# Substitutions in a nanobody designed against an archaeal DUF59 protein

A phenylalanine on a surface loop, beside a tyrosine, formed the most distinctive feature of the site examined here. The target was an archaeal DUF59 domain-containing protein, and the binder was a nanobody. All structures and effects on binding described below came from computational prediction, and none was measured in a laboratory.

Target sequence: MSTEQVDVREVQRQVSKVVDPEIGMPIVEMNLIDKLDIKGGEVDVEYHATTQYCPPVFALKISQDIRDGLMQVKGVNSVKVVVTGHYFADAINRQVNKPSTDQGAPPAEAPKQ

Starting nanobody: QVQLQESGGGLVQAGGSLRLSCTASGRTLSGYVVGWFRQAPGKDREFVAAIDLLIDLSDNAGSVKGRFTISRDNAKNTVYLQMNSLKPEDTAVYYCAAVDALRRGDYDDFDYWGQGTQVTVSS

Folding the sequences together gives this model.
């Protein structure tokens, strides 16, 4: 049985692929990443929004892209993504960090129109 | 062109509850982010809660988390702020505001604002 350790360079590569969907620039080039911690198979990422008013759909997309990209890295078992500096930060963070059975759609229990 | 009108403010004892309403005219609020802000005398306006009606996502400021809940009634074109466990610190004029949920770029503020409703919490 091989022991897999998370490759820091591969983590950084995956994060560098994440773009701001409105601007199209990699978020690392926008200096938005505040924390990138790897502990065993757990990766914690924190980034800040450029403004509190950024459309929530775009901020949610960024957080989802970080999570999804990092979950593809060999050895990564869980990813926590935290956005700060946004009016919807707690809601976005709650949505992105849900257990996997709830992933893939807006909150399933939310009332529909 | 969206016009917003707040209602439901008033005087309440500490520990009590109020429900604020923000009703829109001119256009439906679907596709907008609607936020509640408050301003106490001598203080800067502060964010209270918001709901993105396009993606059905809502959030609160940390200072009111667990006490305030934002919700919607699409048929009435109205967003509500349920305020529970009120404290004297919650005394302020409460404003609702709206902005298109897909507005491009970095803006400093919401596009449409109501006139405000006074909430006064006595000890």
């Amino acid at each position: 049985m091989s022991t897999e350790q998370v490759d820091v360079r591969e983590v950084q590569r995956q994060v560098s692929k994440v773009v701001d969907p409105e601007i199209g620039m990699p978020i690392v080039e926008m200096n938005l990443i505040d924390k990138l911690d790897i502990k065993g198979g757990e990766v914690d990422v924190e980034y800040h929004a450029t403004t509190q008013y950024c459309p929530p759909v775009f901020a949610l997309k960024i957080s989802q892209d970080i999570r999804d990209g990092l979950m593809q890295v060999k050895g990564v078992n869980s990813v926590k993504v935290v956005v700060t500096g946004h009016y919807f930060a707690d809601a976005i963070n709650r949505q992105v960090n849900k257990p996997s059975t709830d992933q893939g759609a807006p909150p399933a229990e939310a009332p529909k129109q | 062109q969206v016009q917003l009108q707040e209602s439901g403010g008033g005087l309440v004892q500490a520990g009590g509850s109020l429900r604020l309403s923000c009703t829109a005219s001119g256009r439906t609020l679907s596709g907008y982010v609607v936020g509640w802000f408050r301003q106490a005398p001598g203080k800067d306006r502060e964010f209270v809660a918001a709901i993105d009606l396009l993606i059905d996502l809502s959030d609160n400021a940390g200072s009111v988390k667990g006490r305030f809940t934002i919700s919607r009634d699409n048929a009435k074109n109205t967003v509500y702020l349920q305020m529970n466990s009120l404290k004297p610190e919650d005394t302020a004029v409460y404003y609702c505001a709206a902005v298109d949920a897909l507005r491009r770029g970095d803006y400093d503020d919401f596009d449409y604002w109501g006139q405000g409703t006074q909430v006064t919490v006595s000890s």

Residues are numbered sequentially along each chain, without an antibody numbering scheme. In the starting model, the target's Phe88 was surrounded by binder residues Val33 of the first complementarity-determining region (CDR1) and Ala50, Asp52, Leu57 and Asp59 of CDR2. The target's Tyr87 rested against the binder's framework and CDR3, while its Asp90 formed a salt bridge with framework Lys65. Each trial altered the running best, initially this starting nanobody, and was compared with it.

## Trial 1. Position 109

Changing aspartate 109 to asparagine in CDR3 left predicted affinity essentially unchanged. Both side chains only grazed the target's Tyr53, so the charge appeared to matter little. The substitution was not retained.

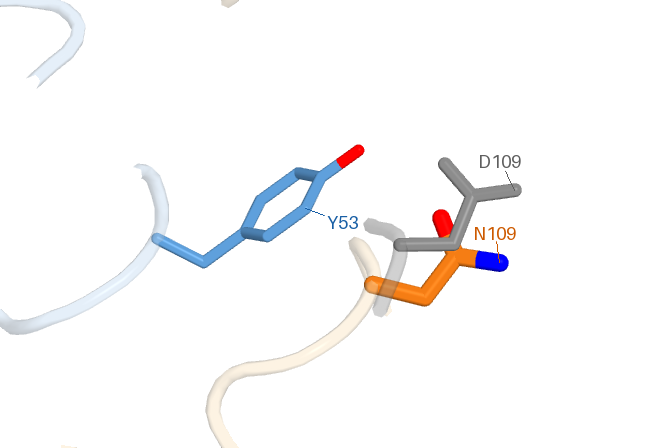
Aspartate 109 to asparagine near Tyr53, with the old side chain in gray, the new one in orange and the target's residues in blue. Only one of the repeated predictions is pictured each time, with dashes for its possible hydrogen bonds; the description keeps to bonds found in a majority of the models.

## Trial 2. Position 58

With the substitution of serine 58 to methionine in CDR2, the modelled interface improved, giving a new running best. Methionine is longer and more hydrophobic, yet like serine it made only marginal contact with the target's Phe88, Ala91 and Arg94. The contacts did not explain the gain.

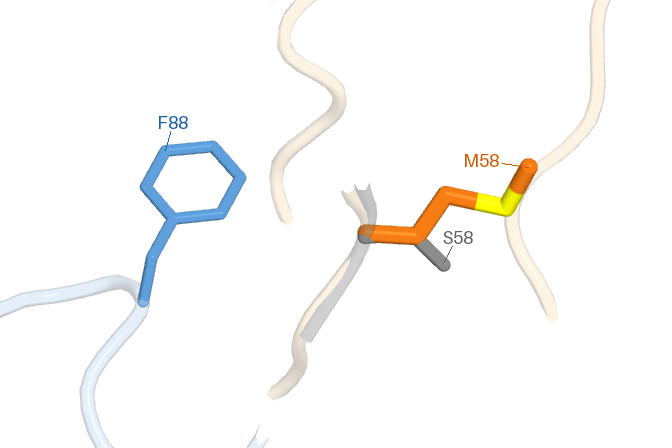
Serine 58 to methionine, with the target's Phe88.

## Trial 3. Position 57

Leucine 57 to phenylalanine, in CDR2, sharply decreased predicted affinity and was discarded. Leucine had lain against the target's Phe88 and Ala91. The ring also reached Leu60, Ile92 and Gln95, while binder Asp59 lost its hydrogen bond to the backbone of target Ala89. Wider contact was no advantage here, perhaps because a rigid ring fitted poorly between the target's helices.

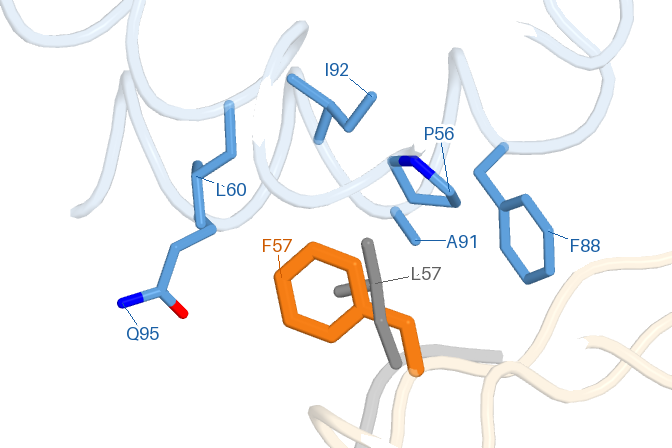
Leucine 57 to phenylalanine among the target's Leu60, Phe88, Ala91, Ile92 and Gln95.

## Trial 4. Positions 59, 102 and 105

Aspartate 59 to tyrosine in CDR2 was combined with leucine 102 to valine and glycine 105 to isoleucine in CDR3. The modelled interface deteriorated, and the set was dropped.

Tyr59 lay against the target's Tyr87 and Phe88 but gave up the aspartate's hydrogen bonds to the backbone of Ala89, Asp90 and Ala91. Val102 met target Pro111 in place of Phe58. Position 105 exchanged a backbone hydrogen bond to target Glu22 for one to Tyr53 and gained contact with Pro56. The binder also shifted, drawing its Val33 away from target Pro56 and Phe88. No single substitution could be blamed.

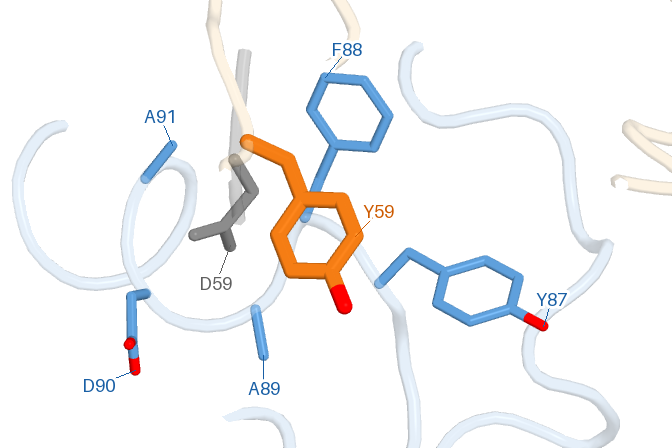
Aspartate 59 to tyrosine beside target residues Tyr87 to Ala91.

## Trial 5. Position 52

The CDR2 substitution of aspartate 52 to proline was computed to be unfavorable and was not kept. Aspartate had sat against the target's Pro56 and Phe88, whereas proline met Tyr53, Tyr87 and Phe88 in a different binding orientation. Proline constrains the backbone and lacks an amide hydrogen, so it may have reshaped the loop.

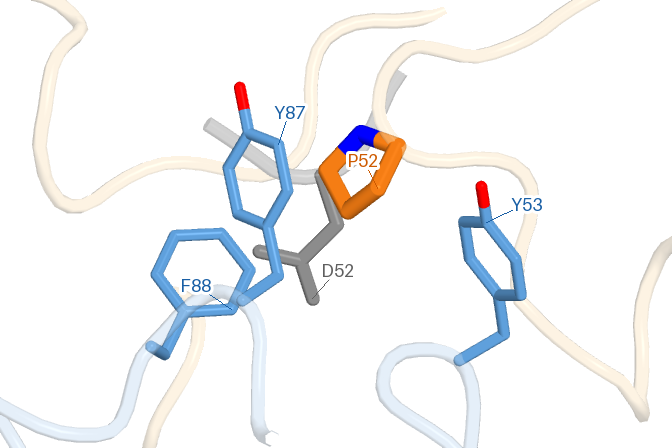
Aspartate 52 to proline with the target's Tyr53, Tyr87 and Phe88, the old binder being superimposed on the new pose.

## Trial 6. Position 109

Predicted affinity increased on changing aspartate 109 to glycine in CDR3, and this variant became the running best. Contact with the target's Tyr53 remained marginal. Since asparagine had made no difference, glycine's flexibility or small size was a likelier cause than loss of charge. Binder Asp59 lost its bond to target Ala89, which showed that this bond was dispensable.

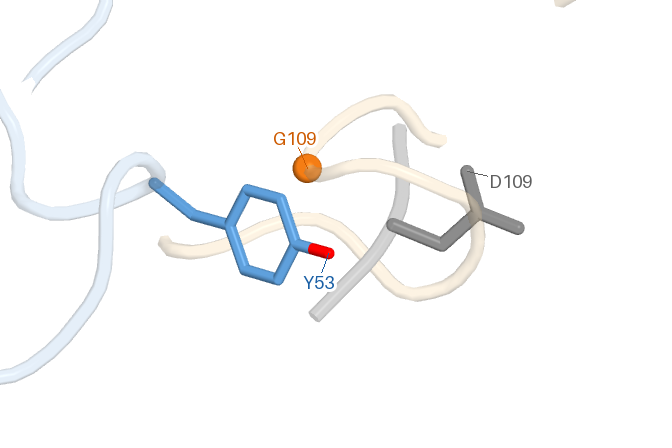
Aspartate 109 to glycine near the target's Tyr53.

## Trial 7. Position 59

Aspartate 59 to tryptophan, in CDR2, was computed to be strongly unfavorable and was rejected. The variant could not be placed reliably on the target, so its contacts were unknown. The aspartate had accepted hydrogen bonds from the backbone of target Asp90 and Ala91, at the start of a helix, where exposed amides suit a carboxylate. This role probably outweighed repulsion from Asp90, and a bulky indole could not fill it.

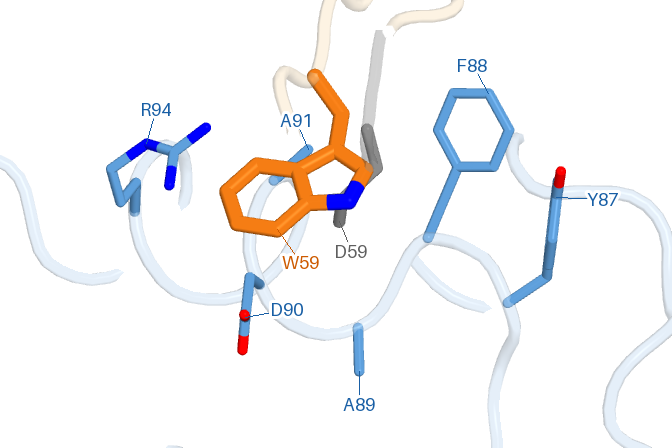
Aspartate 59 to tryptophan, with target residues Tyr87 to Ala91 and Arg94.

## Trial 8. Position 103

The modelled interface was much the same after arginine 103 to lysine in CDR3, and arginine stayed. Both residues are long and positively charged, and neither did more than brush the target's Pro55.

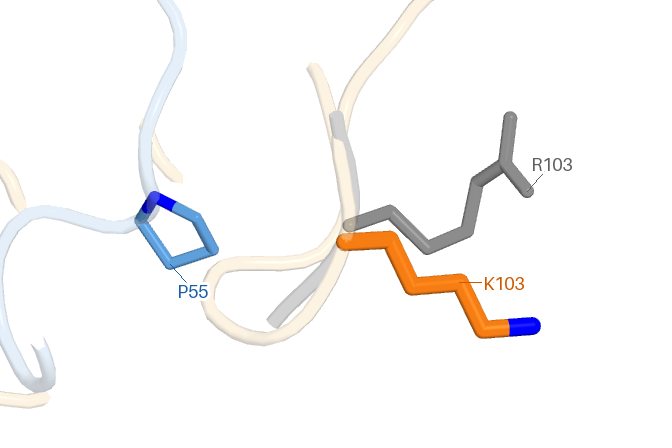
Arginine 103 to lysine near the target's Pro55.

## Trial 9. Positions 50, 104 and 108

Alanine 50 to serine in CDR2, together with arginine 104 to histidine and aspartate 108 to glutamate in CDR3, decreased predicted affinity. None was carried forward.

Ser50 kept contact with the target's Phe88 and added Tyr87, bringing a hydroxyl into aromatic surroundings. His104, shorter and mostly uncharged, reduced a salt bridge with target Glu22 to a hydrogen bond. Glu108 lost a backbone hydrogen bond to target Tyr87 and only skirted Tyr53. Any of these changes could have contributed.

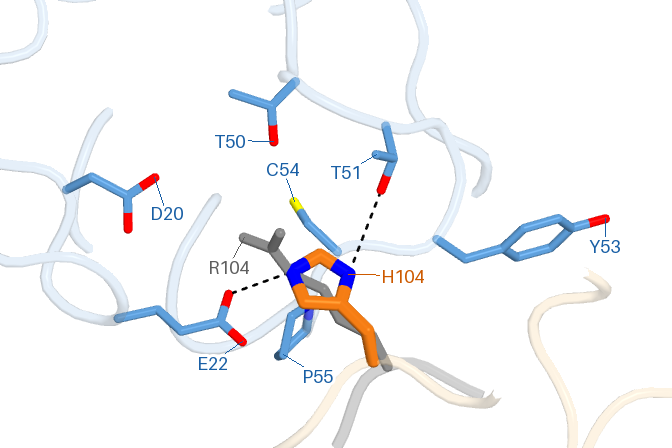
Arginine 104 to histidine, with target residues including Glu22, Thr50, Tyr53 and Pro55.

## Trial 10. Position 102

Leucine 102 to tyrosine, in CDR3, was computed to be favorable and entered the running best. Leucine had contacted the target's Phe58 and Pro111, while tyrosine lay across Val57 and Phe58. Its broad ring plausibly covered this hydrophobic helix surface better.

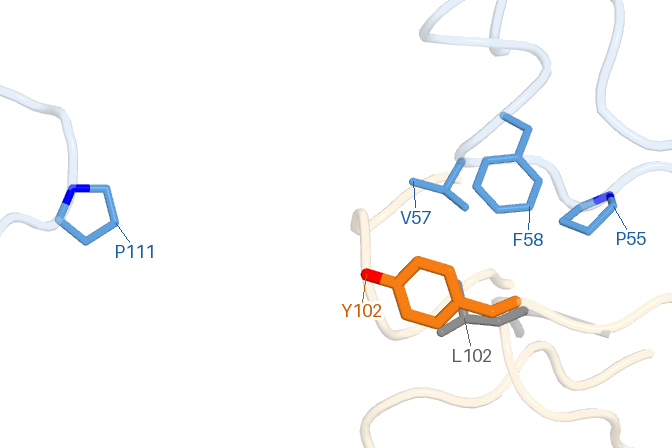
Leucine 102 to tyrosine, with the target's Pro55, Val57, Phe58 and Pro111.

## Trial 11. Position 99

Valine 99 to isoleucine in CDR3 had no appreciable effect on predicted affinity and was set aside. Neither residue made lasting contact with the target. Gains elsewhere, at target Tyr87 and Tyr53, may have balanced the contacts that binder Arg104 lost with Glu22 and Pro55.

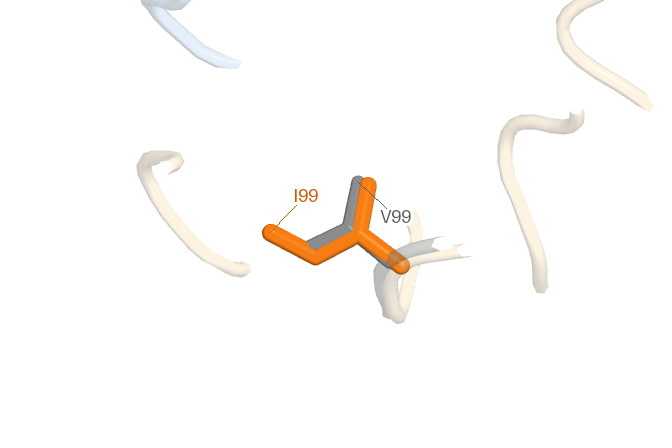
Valine 99 to isoleucine, with no target residue close enough to be drawn.

## Trial 12. Position 102

On changing tyrosine 102 to glycine in CDR3, the modelled interface deteriorated, so tyrosine remained. Packing against the target's Val57 and Phe58 gave way to faint contact with Pro55 and Phe58, and binder Arg104 lost contact with Pro55. The order of tyrosine, then leucine or glycine, suggested that this patch rewarded a large side chain.

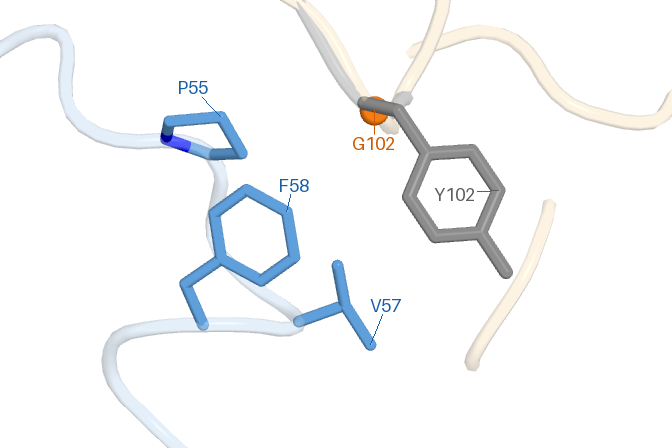
Tyrosine 102 to glycine beside the target's Pro55, Val57 and Phe58.

## Trial 13. Position 55

Predicted affinity decreased with isoleucine 55 to valine in CDR2, which was not adopted. Isoleucine had covered the target's Pro56 and Val57, whereas valine met Val57 and Leu60. Although both are branched and hydrophobic, the extra carbon seemed necessary to reach Pro56.

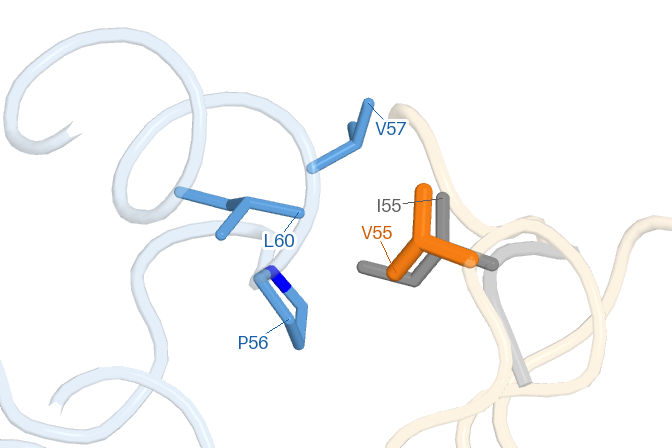
Isoleucine 55 to valine, with the target's Pro56, Val57 and Leu60.

## Trial 14. Position 104

Arginine 104 to proline, in CDR3, proved unfavorable in the computation and was abandoned. Arginine had formed a salt bridge with the target's Glu22, hydrogen-bonded to Thr50 and rested on Pro55. Proline, with no charge or hydrogen-bond donor, merely grazed Glu22 and Pro55. As with the histidine-containing variant, the result was consistent with a preference for a long, positive side chain.

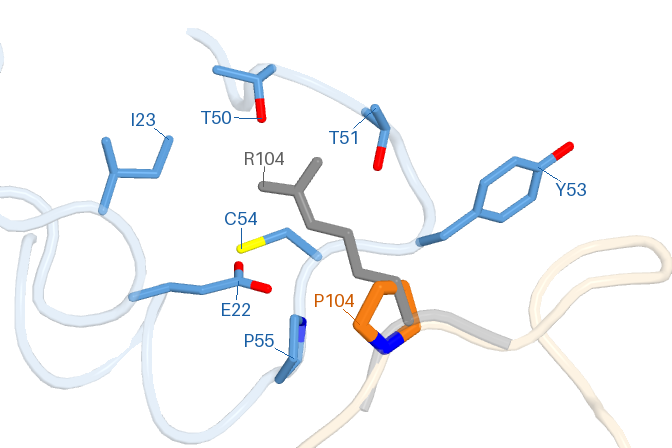
Arginine 104 to proline, with target residues including Glu22, Thr50 and Pro55.

## Trial 15. Position 50

The modelled interface deteriorated severely with alanine 50 to phenylalanine in CDR2, and alanine was kept. The new ring retained contact with the target's Phe88 and reached Ala91, but binder Asp52, Leu57 and Asp59 all lost their packing against Phe88. A new salt bridge from Asp59 to target Arg94 did not compensate. Alanine's small size had probably left the room that Phe88 needed.

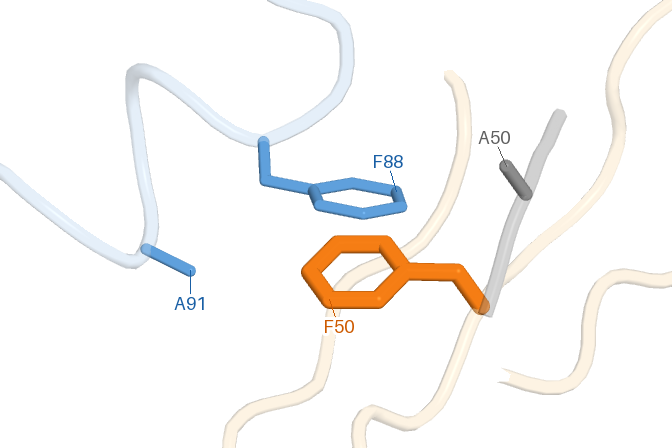
Alanine 50 to phenylalanine against the target's Phe88 and Ala91.

## Trial 16. Positions 54, 108 and 110

Leucine 54 to glycine in CDR2 accompanied aspartate 108 to threonine and phenylalanine 110 to tyrosine in CDR3. Together they decreased predicted affinity, leaving the running best as it was.

Gly54 lost the leucine's hydrophobic contact with target Val57. Thr108 lost the backbone hydrogen bond to target Tyr87 and most contact with Tyr53, and Tyr110 lay against Tyr53 instead of Tyr87. Binder Tyr102 moved from target Phe58 to Glu109 and Ala110, while binder Arg104 lost its salt bridge to Glu22 and its bond to Thr50. The individual effects could not be separated.

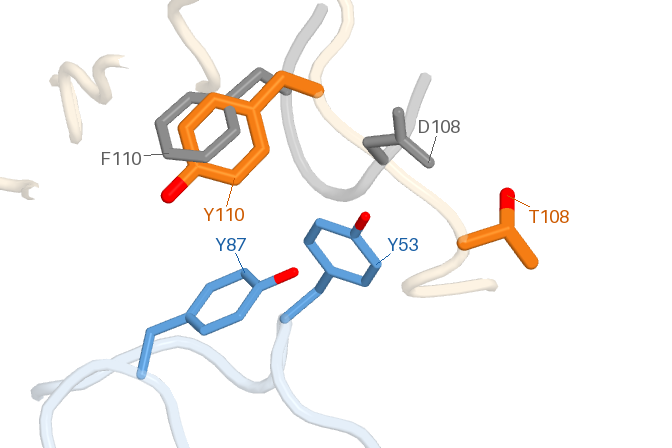
Phenylalanine 110 to tyrosine and aspartate 108 to threonine, with the target's Tyr53 and Tyr87.

## Trial 17. Positions 99, 106 and 107

Valine 99 to isoleucine, aspartate 106 to glycine and tyrosine 107 to serine, all in CDR3, improved the modelled interface and produced a new running best. None of these positions had made persistent contact with the target, and afterwards only Gly106 came lightly against its Tyr53. Elsewhere, binder Leu54 and Ile55 gained contact with target Pro106, and binder Tyr102 hydrogen-bonded to the backbone of target Pro107, although Arg104 left Pro55.

Isoleucine alone had been neutral. The smaller residues may therefore have let the loop settle differently, but neither was tested separately.

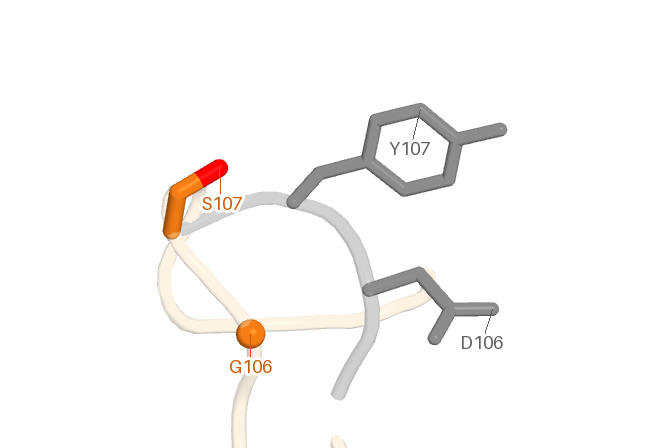
Aspartate 106 to glycine and tyrosine 107 to serine, with the old binder superimposed on the new pose and no target residue close enough to be drawn.

## Trial 18. Position 109

Reverting glycine 109 to aspartate in CDR3 greatly decreased predicted affinity, so glycine was retained. The glancing contact with the target's Tyr53 disappeared, and binder Asp59 no longer rested against target Asp90. These small changes hardly explained so large a loss, which again suggested an effect on loop conformation.

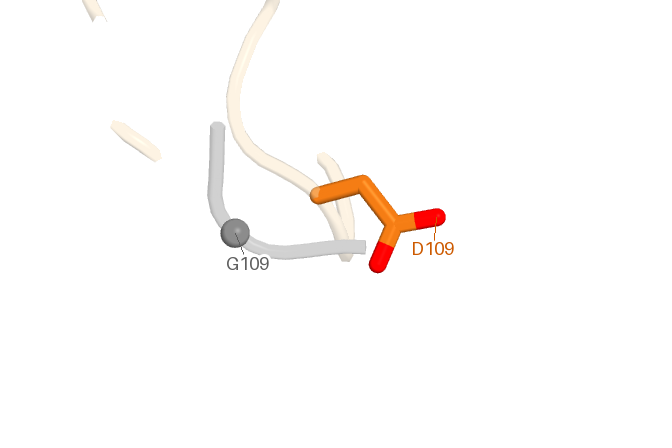
Glycine 109 to aspartate, with the old binder superimposed on the new pose and no target residue close enough to be drawn.

## The resulting design

The best design overall came from trial 17 and carried Met58, Ile99, Tyr102, Gly106, Ser107 and Gly109. Its predicted affinity was far higher than that of the starting nanobody, and its interface was modelled with confidence.

Final nanobody: QVQLQESGGGLVQAGGSLRLSCTASGRTLSGYVVGWFRQAPGKDREFVAAIDLLIDLMDNAGSVKGRFTISRDNAKNTVYLQMNSLKPEDTAVYYCAAIDAYRRGGSDGFDYWGQGTQVTVSS

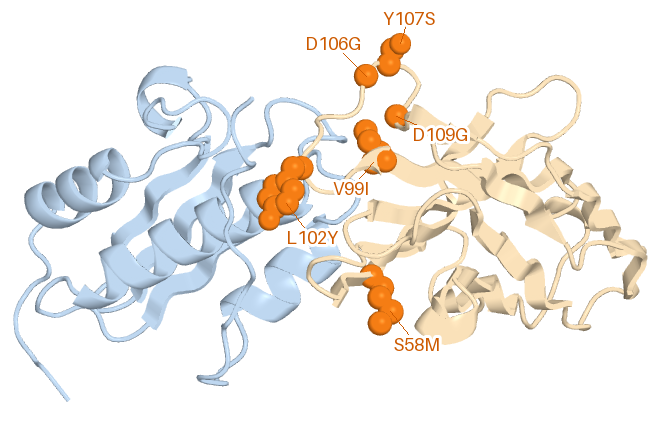
The final complex, with the target in pale blue, the binder in pale orange and the side chains that differ from the start as orange spheres.

## What the predictions favored

The predictions favored a binder that enclosed the target's Phe88 without crowding it, using a small residue at position 50, leucine at 57 and aspartate at 52, alongside Val33. Binder Asp59 supplied a carboxylate for the target's backbone at Asp90 and Ala91, and Lys65 paired with the Asp90 side chain. Binder Phe47 and Phe110 provided aromatic contact with target Tyr87, although neither was varied alone.

On the target's Pro56, Val57 and Phe58, the models preferred ample hydrophobic side chains, namely isoleucine at binder position 55 and tyrosine at 102. Target Glu22 and Thr50 were best served by the reach and charge of Arg104. Glycine at binder position 109 and methionine at 58 were favored despite little direct contact, as were Gly106 and Ser107 when introduced together with Ile99.

The computations argued most strongly against aromatic bulk at binder positions 50, 57 and 59, and against restoring aspartate at 109. They also disfavored proline at 52 or 104 and smaller side chains at 55 or 102.